Scientist: What surface does this nanobody cover on its target, a SAM-dependent methyltransferase RsmB/NOP-type domain-containing protein from unclassified Desulfobacteraceae?

Target: MTGPRKAKLVELQKRTILRGYDLLKVKGTMVYATCTYHPLENEAVVDYLLKNREAELLPIETGPAGEPGLTQWQKEHYDRSLQKTVRFYPHRLDSVGFFMARIGKPG

Starting nanobody: QVQLVESGGGLVQAGGSLRLSCAASGITDSIRLDAWYRQDPGKQRALVARINSGGFTRYDDSVKGRFTISRDNAKNTVHLQMNSLKPEDTAVYYCNAFDNRTPQDYWGQGTQVTVSS

Backbone model:
Amino acid sequence: MTGPRKAKLVELQKRTILRGYDLLKVKGTMVYATCTYHPLENEAVVDYLLKNREAELLPIETGPAGEPGLTQWQKEHYDRSLQKTVRFYPHRLDSVGFFMARIGKPG
Amino acid sequence: QVQLVESGGGLVQAGGSLRLSCAASGITDSIRLDAWYRQDPGKQRALVARINSGGFTRYDDSVKGRFTISRDNAKNTVHLQMNSLKPEDTAVYYCNAFDNRTPQDYWGQGTQVTVSS
């Protein structure tokens, strides 16, 4: 996926994550997951949520299979809590998810 | 070289107030002051307050409504306004910064807060 099409997808992902969060009950949780590893579709979208809502990231227990999400990509600096998100690399997986974030609405 | 220096601690009577300040030097655009922790003797450091990249704050339940974290990115400072202090708030207070690049934490030397009854 390239330039203009990726920008449109990322804008949709941002709108979708906000809508999903707003529908959560207090103390509810949700998962944001994609089948890609590009930071613009993953950490950047979750960081956008964190900058626009009082959301928190919750730990995900994956054992040795997952790696922490990025807190920086190129010139973008993401919230430190993105270390609680998980990346799964395609060559190591029998699954469809490349990125997962567990998101809570605090009380 | 990143250095964090806390100030504003001291002895205060219960019910009083203190304002802690933390100044950072050697900060780059990947490093941000974002938290205060405290440590009781013989215990681990525990989070007191955090301010995230969007400006949202989180507090330990024991300090909610009494403490306020604030950050001035232009001056590379973070503050903790502590009101209605209790003897239980007696601890060494540390400011904390996070480096997005590495990633890793940086700590100050700590400032003692002692609340007498």

Colleague: It covers a largely polar patch, including the target's N52 to E56, T71, Q72 and H77 to Q83. Numbering runs sequentially along each chain, not by an antibody scheme. All structures and outcomes here are computed, not measured.

Scientist: The first step is D105→W in CDR3, where the aspartate forms a salt bridge with the target's R80. Should I prioritize it?

Colleague: No, predicted binding falls sharply, and we keep the starting design. The variant has no reliable placement on the target. Tryptophan removes a negative partner for R80 and adds bulk, and either could be responsible.

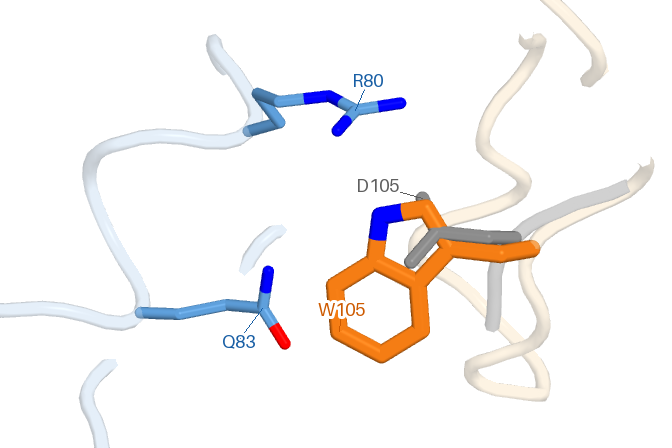
D105→W overlaid on the earlier pose near target R80 and Q83, with the old side chain gray, the new one orange and target residues blue. These views use one predicted model apiece and draw its polar contacts as dashes; some don't hold up in repeat predictions, and the text doesn't count them.

Scientist: In CDR2, S53 rests against the target's D79, hydrogen bonding through both backbone and side chain. With S53→W, do we lose predicted affinity?

Colleague: Yes, a great deal, and no dependable complex emerges. The indole is probably too large for the space serine occupies.

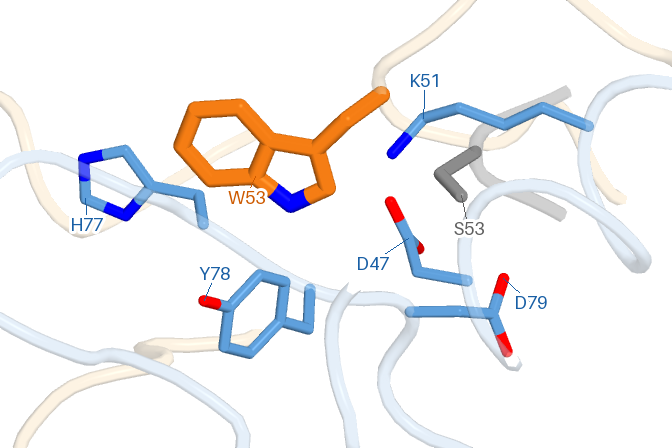
S53→W with target D47, K51, Y78 and D79.

Scientist: Next, N52→Y with R58→N, both in CDR2. The binder's N52 grazes target L50 and D79, while R58 pairs with target E56 and lies against P106. Is predicted binding impaired?

Colleague: Yes, severely, leaving the binding mode uncertain. Losing the salt bridge or crowding in a tyrosine could explain it, but this step can't separate them.

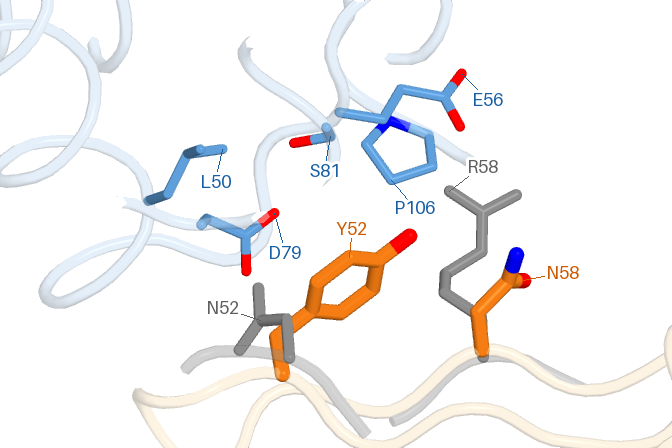
N52→Y and R58→N overlaid on the earlier pose near target L50, E56, D79 and P106.

Scientist: N96 in CDR3 hydrogen bonds to the target's R80. I claim the N96→Q variant and the starting design are predicted to bind about equally. True or false?

Colleague: False; the variant is predicted to bind better and becomes the current lead. Glutamine keeps the amide on a longer arm, but only brushes R80 here, so the contacts don't explain the gain.

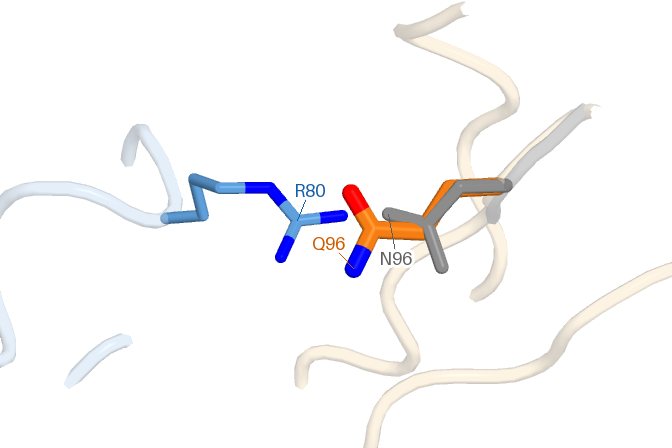
N96→Q with target R80.

Scientist: D34 in CDR1 also forms a salt bridge with the target's R80. Which way does computed affinity move with D34→E?

Colleague: Steeply downward. Glutamate keeps the bridge and lies against R80, but the binder's D29 and S53 lose packing against target H77 and D79, respectively. The extra length may push the partners out of register.

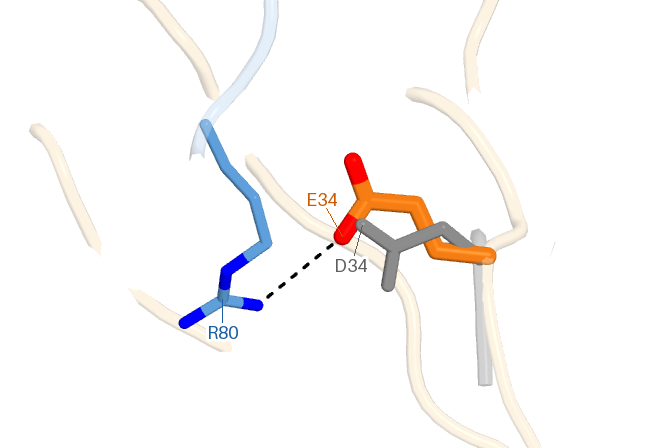
D34→E with target R80.

Scientist: Now F56→I in CDR2 with N100→K in CDR3. F56 covers the target's N52, R53 and E54. N100 hydrogen bonds with target T71 and Y78 and leans on H77. Is predicted binding gained or reduced?

Colleague: Greatly reduced, with no trustworthy arrangement of the chains. Isoleucine lacks the flat ring, and lysine brings length and charge to a close polar contact. Either might be the cause.

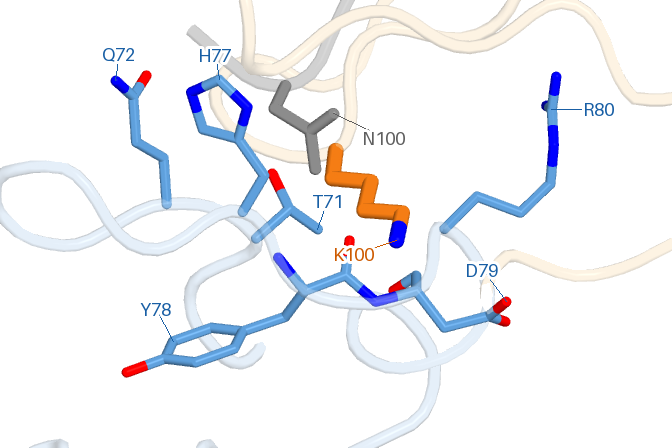
N100→K overlaid on the earlier pose near target T71, H77, Y78 and R80.

Scientist: T57 in CDR2 only skims the target's E54. Does T57→N deserve priority?

Colleague: No, predicted binding falls. Asparagine finds no stable target contact, and the binder's D29 stops resting against target H77. Threonine's branched side chain may help hold the local backbone in shape.

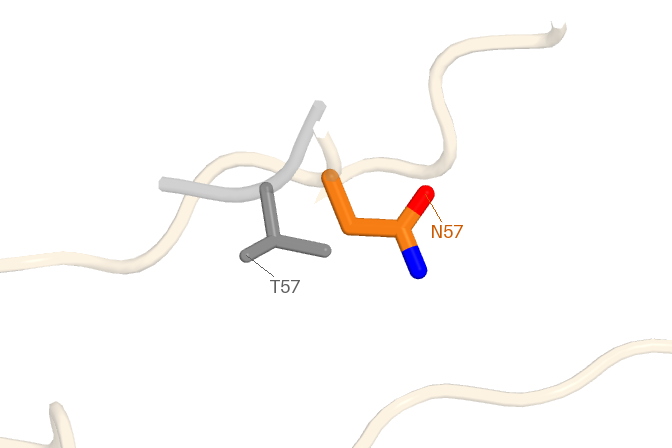
T57→N, with no target residue close enough to be drawn.

Scientist: Take S53→R with R101→Y. The serine bonds to target D79, and R101 in CDR3 lies against target Q72. Does the pair cost us predicted affinity?

Colleague: Yes, heavily, and the variant can't be placed with confidence. Arginine might complement D79 in charge yet be too long to fit, though the tyrosine could equally be responsible.

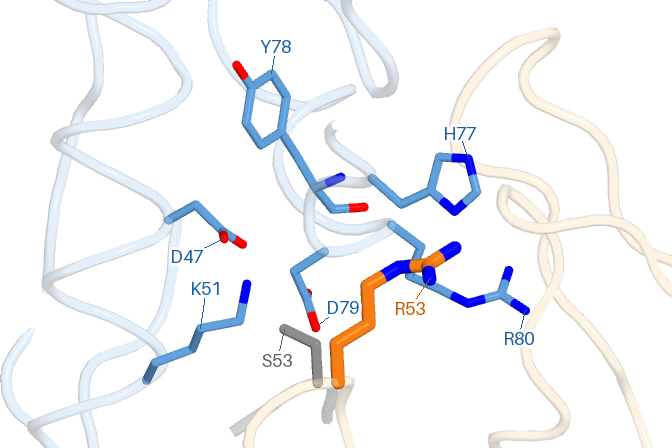
S53→R overlaid on the earlier pose near target D47, K51, D79 and R80.

Scientist: What about N100→S, replacing the asparagine that meets target T71, H77 and Y78? Is modelled binding impaired?

Colleague: Not at all; it's enhanced, and the current lead now carries Q96 and S100. Serine keeps the backbone hydrogen bond to T71, nestles against T71 and H77, and hydrogen bonds to H77. Elsewhere, the binder's R58 gains a salt bridge with target E54, while D29 loses its backbone bond to H77. A smaller polar residue may let CDR3 settle more snugly.

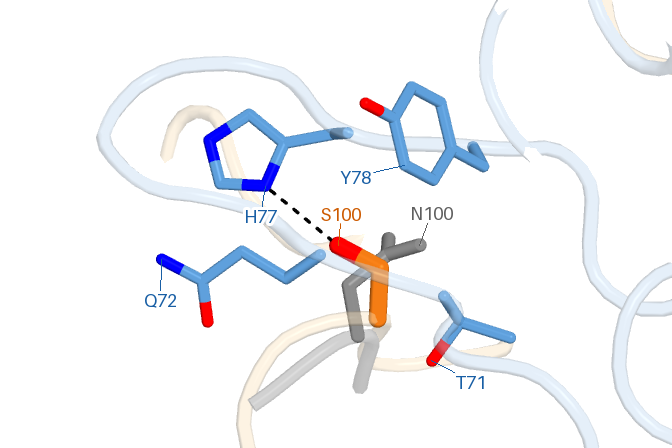
N100→S with target T71, Q72, H77 and Y78.

Scientist: D29 in CDR1 now hardly reaches the target's H77. True or false: the D29→S variant and the current lead are predicted to bind about equally?

Colleague: True, about equally, so the lead is unchanged. Serine's contact with H77 is just as faint, which suggests the charge contributes little here.

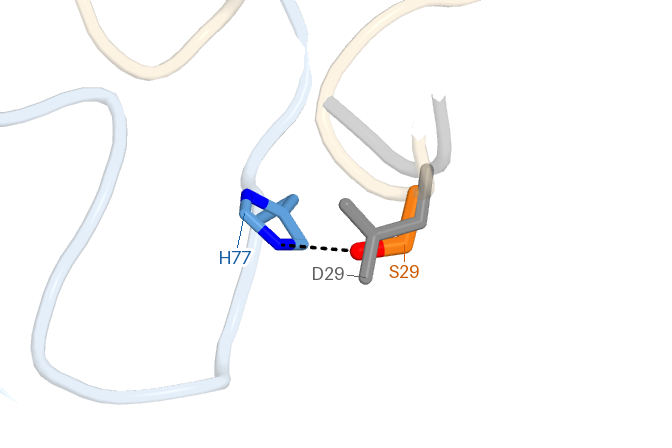
D29→S with target H77.

Scientist: R101 still lies against the target's Q72. Where does predicted affinity go with R101→L?

Colleague: Far downward, with no credible docking. Arginine's reach and polar tip may suit this polar edge better than leucine does, though its contact with Q72 hardly accounts for so large a loss.

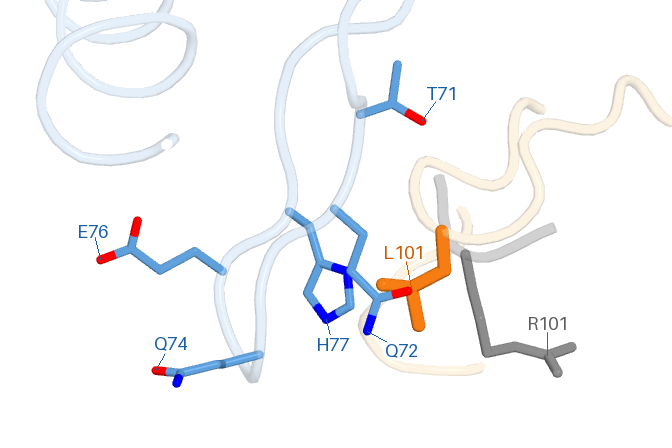
R101→L overlaid on the earlier pose near target T71, Q72 and E76.

Scientist: Consider F98→D with S100→T in CDR3. F98 sits against target T71, R80 and Q83, and S100 bonds to T71 and H77. Is that a predicted gain or reduction?

Colleague: A large reduction, and the model settles on no clear complex. Aspartate could attract R80 but gives up the ring's broad surface, while threonine's methyl could crowd H77. Their effects can't be told apart.

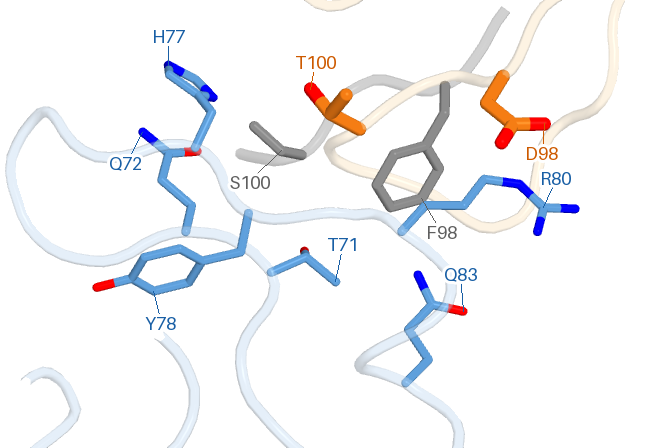
F98→D and S100→T with target T71, H77, R80 and Q83.

Scientist: Should I put S53→T high on my list, given serine's hydrogen bonds to target D79?

Colleague: No particular reason; predicted binding is essentially unchanged, and we keep serine. Threonine preserves the backbone bond and packing with D79, but its side chain bonds to target D47 instead. There seems to be room for a small branch.

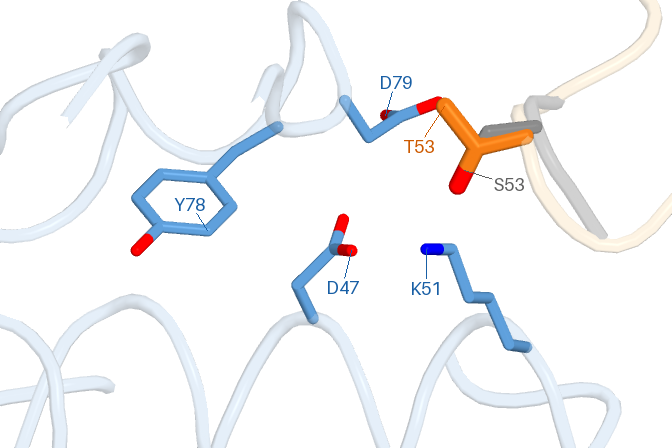
S53→T with target D47, K51, Y78 and D79.

Scientist: G54 in CDR2 lightly touches the target's L50 and K51. If we make G54→A, is affinity expected to drop?

Colleague: Yes, drastically, and the pose becomes unreliable. Even a methyl may be too much here, or the loop may need backbone angles that favor glycine.

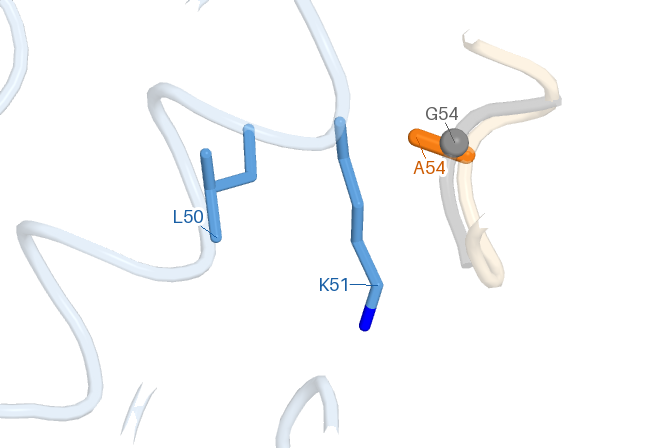
G54→A overlaid on the earlier pose near target L50 and K51.

Scientist: Does S53→R alone, again replacing the serine beside target D79, impair predicted binding?

Colleague: Yes, badly, with no convincing fit. So this substitution is damaging even without R101→Y. As with tryptophan, size is a likely problem, and target K51 may also repel the positive charge.

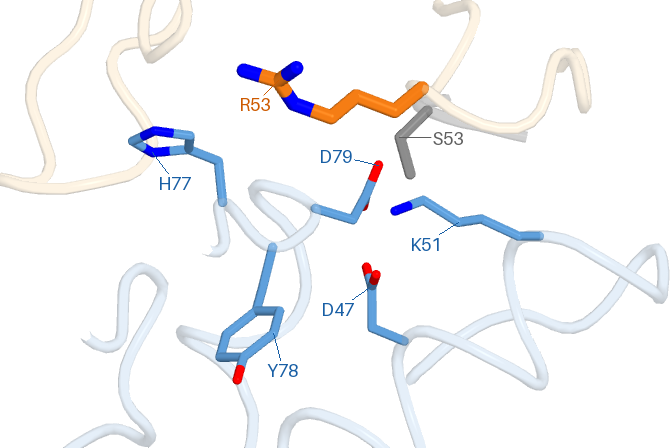
S53→R overlaid on the earlier pose near target D47, K51, Y78 and D79.

Scientist: The binder's R50 in CDR2 lies against target R80 despite their like charges, and F98 meets T71, R80 and Q83. I claim R50→K with F98→N leaves predicted binding about equal. True or false?

Colleague: False; the variant is predicted to bind much worse, with its position unresolved. Arginines can stack their flat ends, which lysine cannot imitate, and asparagine loses the aromatic surface. Neither substitution is isolated.

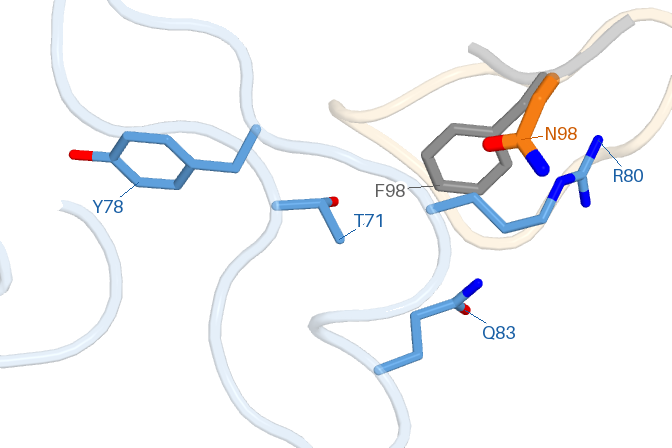
F98→N overlaid on the earlier pose near target T71, Y78, R80 and Q83.

Scientist: S30 in CDR1 rests against the target's H77. In which direction does S30→L move computed affinity?

Colleague: Downward, by a lot. Leucine still meets H77, but the binder's R58 loses its salt bridge with target E54 and its hydrogen bond to the A55 backbone. The bulk may tilt the nanobody, though that is uncertain.

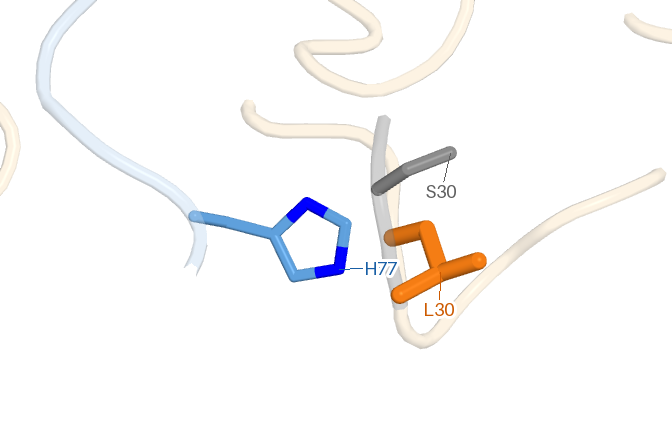
S30→L with target H77.

Scientist: Now D29→S with S53→I. D29 is only just within reach of target H77, and S53 bonds to target D79. Is modelled binding gained or reduced?

Colleague: Gained, and both substitutions join the current lead. I53 keeps the backbone bond to D79 and fits against the target's D47, K51, Y78 and D79, while S29 hydrogen bonds to H77. The binder's R58 loses its links to E54 and A55 here too, so they appear dispensable. Since D29→S alone was neutral, isoleucine filling the hollow is the likelier source, although the two may cooperate.

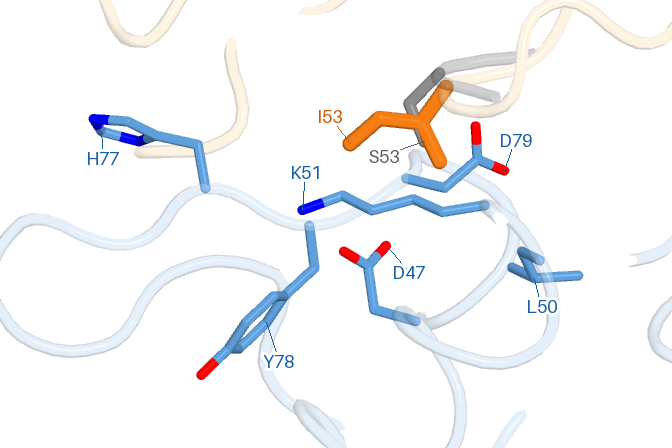
S53→I with target D47, K51, Y78 and D79.

Scientist: G54 remains at the fringe of target L50 and K51. Should I prioritize G54→Y?

Colleague: No, predicted binding collapses, and no well-defined complex remains. Together with alanine, this suggests that the position has little tolerance for a side chain.

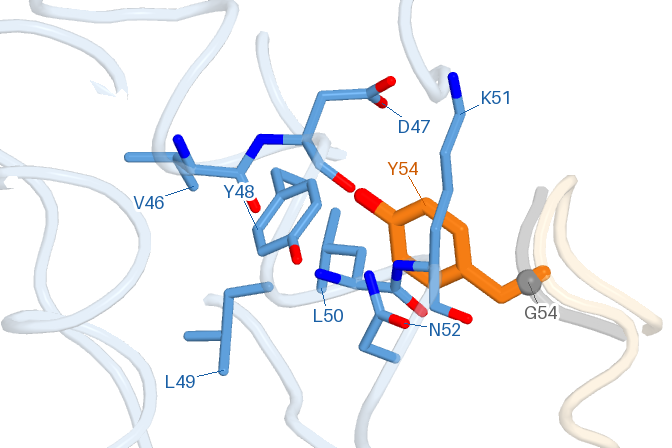
G54→Y overlaid on the earlier pose near target D47, L50, K51 and N52.

Scientist: Which design comes out best overall?

Colleague: The one carrying D29→S, S53→I, N96→Q and N100→S. It is predicted to bind far better than the start, with a confidently modelled interface in which Q96 does hydrogen bond to target R80.

Final nanobody: QVQLVESGGGLVQAGGSLRLSCAASGITSSIRLDAWYRQDPGKQRALVARINIGGFTRYDDSVKGRFTISRDNAKNTVHLQMNSLKPEDTAVYYCQAFDSRTPQDYWGQGTQVTVSS

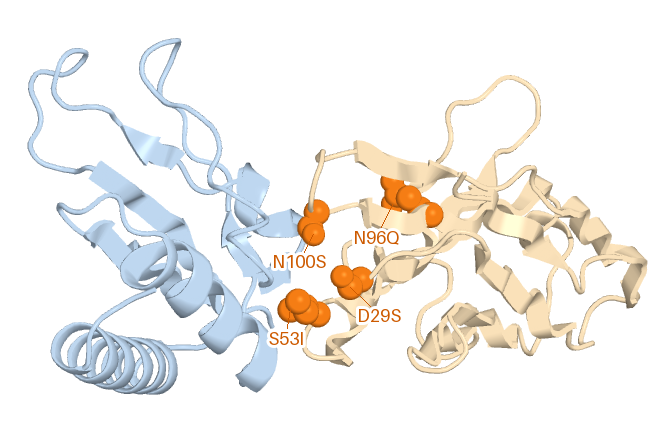
The whole final complex, with the target pale blue, the binder pale orange and side chains that differ from the start as orange spheres.

Scientist: So what does this target want from a binder?

Colleague: The predictions favor surrounding the target's R80 with short acidic side chains at binder positions 34 and 105 and glutamine at 96. They favor small polar residues at 30 and 100 beside target H77, and a medium, branched hydrophobic residue at 53 against target D47, K51, Y78 and D79.

The binder's F98 and R50 against R80, F56 over target N52 to E54, and R58 paired with target E56 also look worth keeping, though each was changed only alongside another substitution. The predictions also favor retaining the binder's G54, T57 and R101. They argue against tryptophan or arginine at 53, leucine at 30 or 101, a longer acid at 34, and trading the charge at 105 for bulk.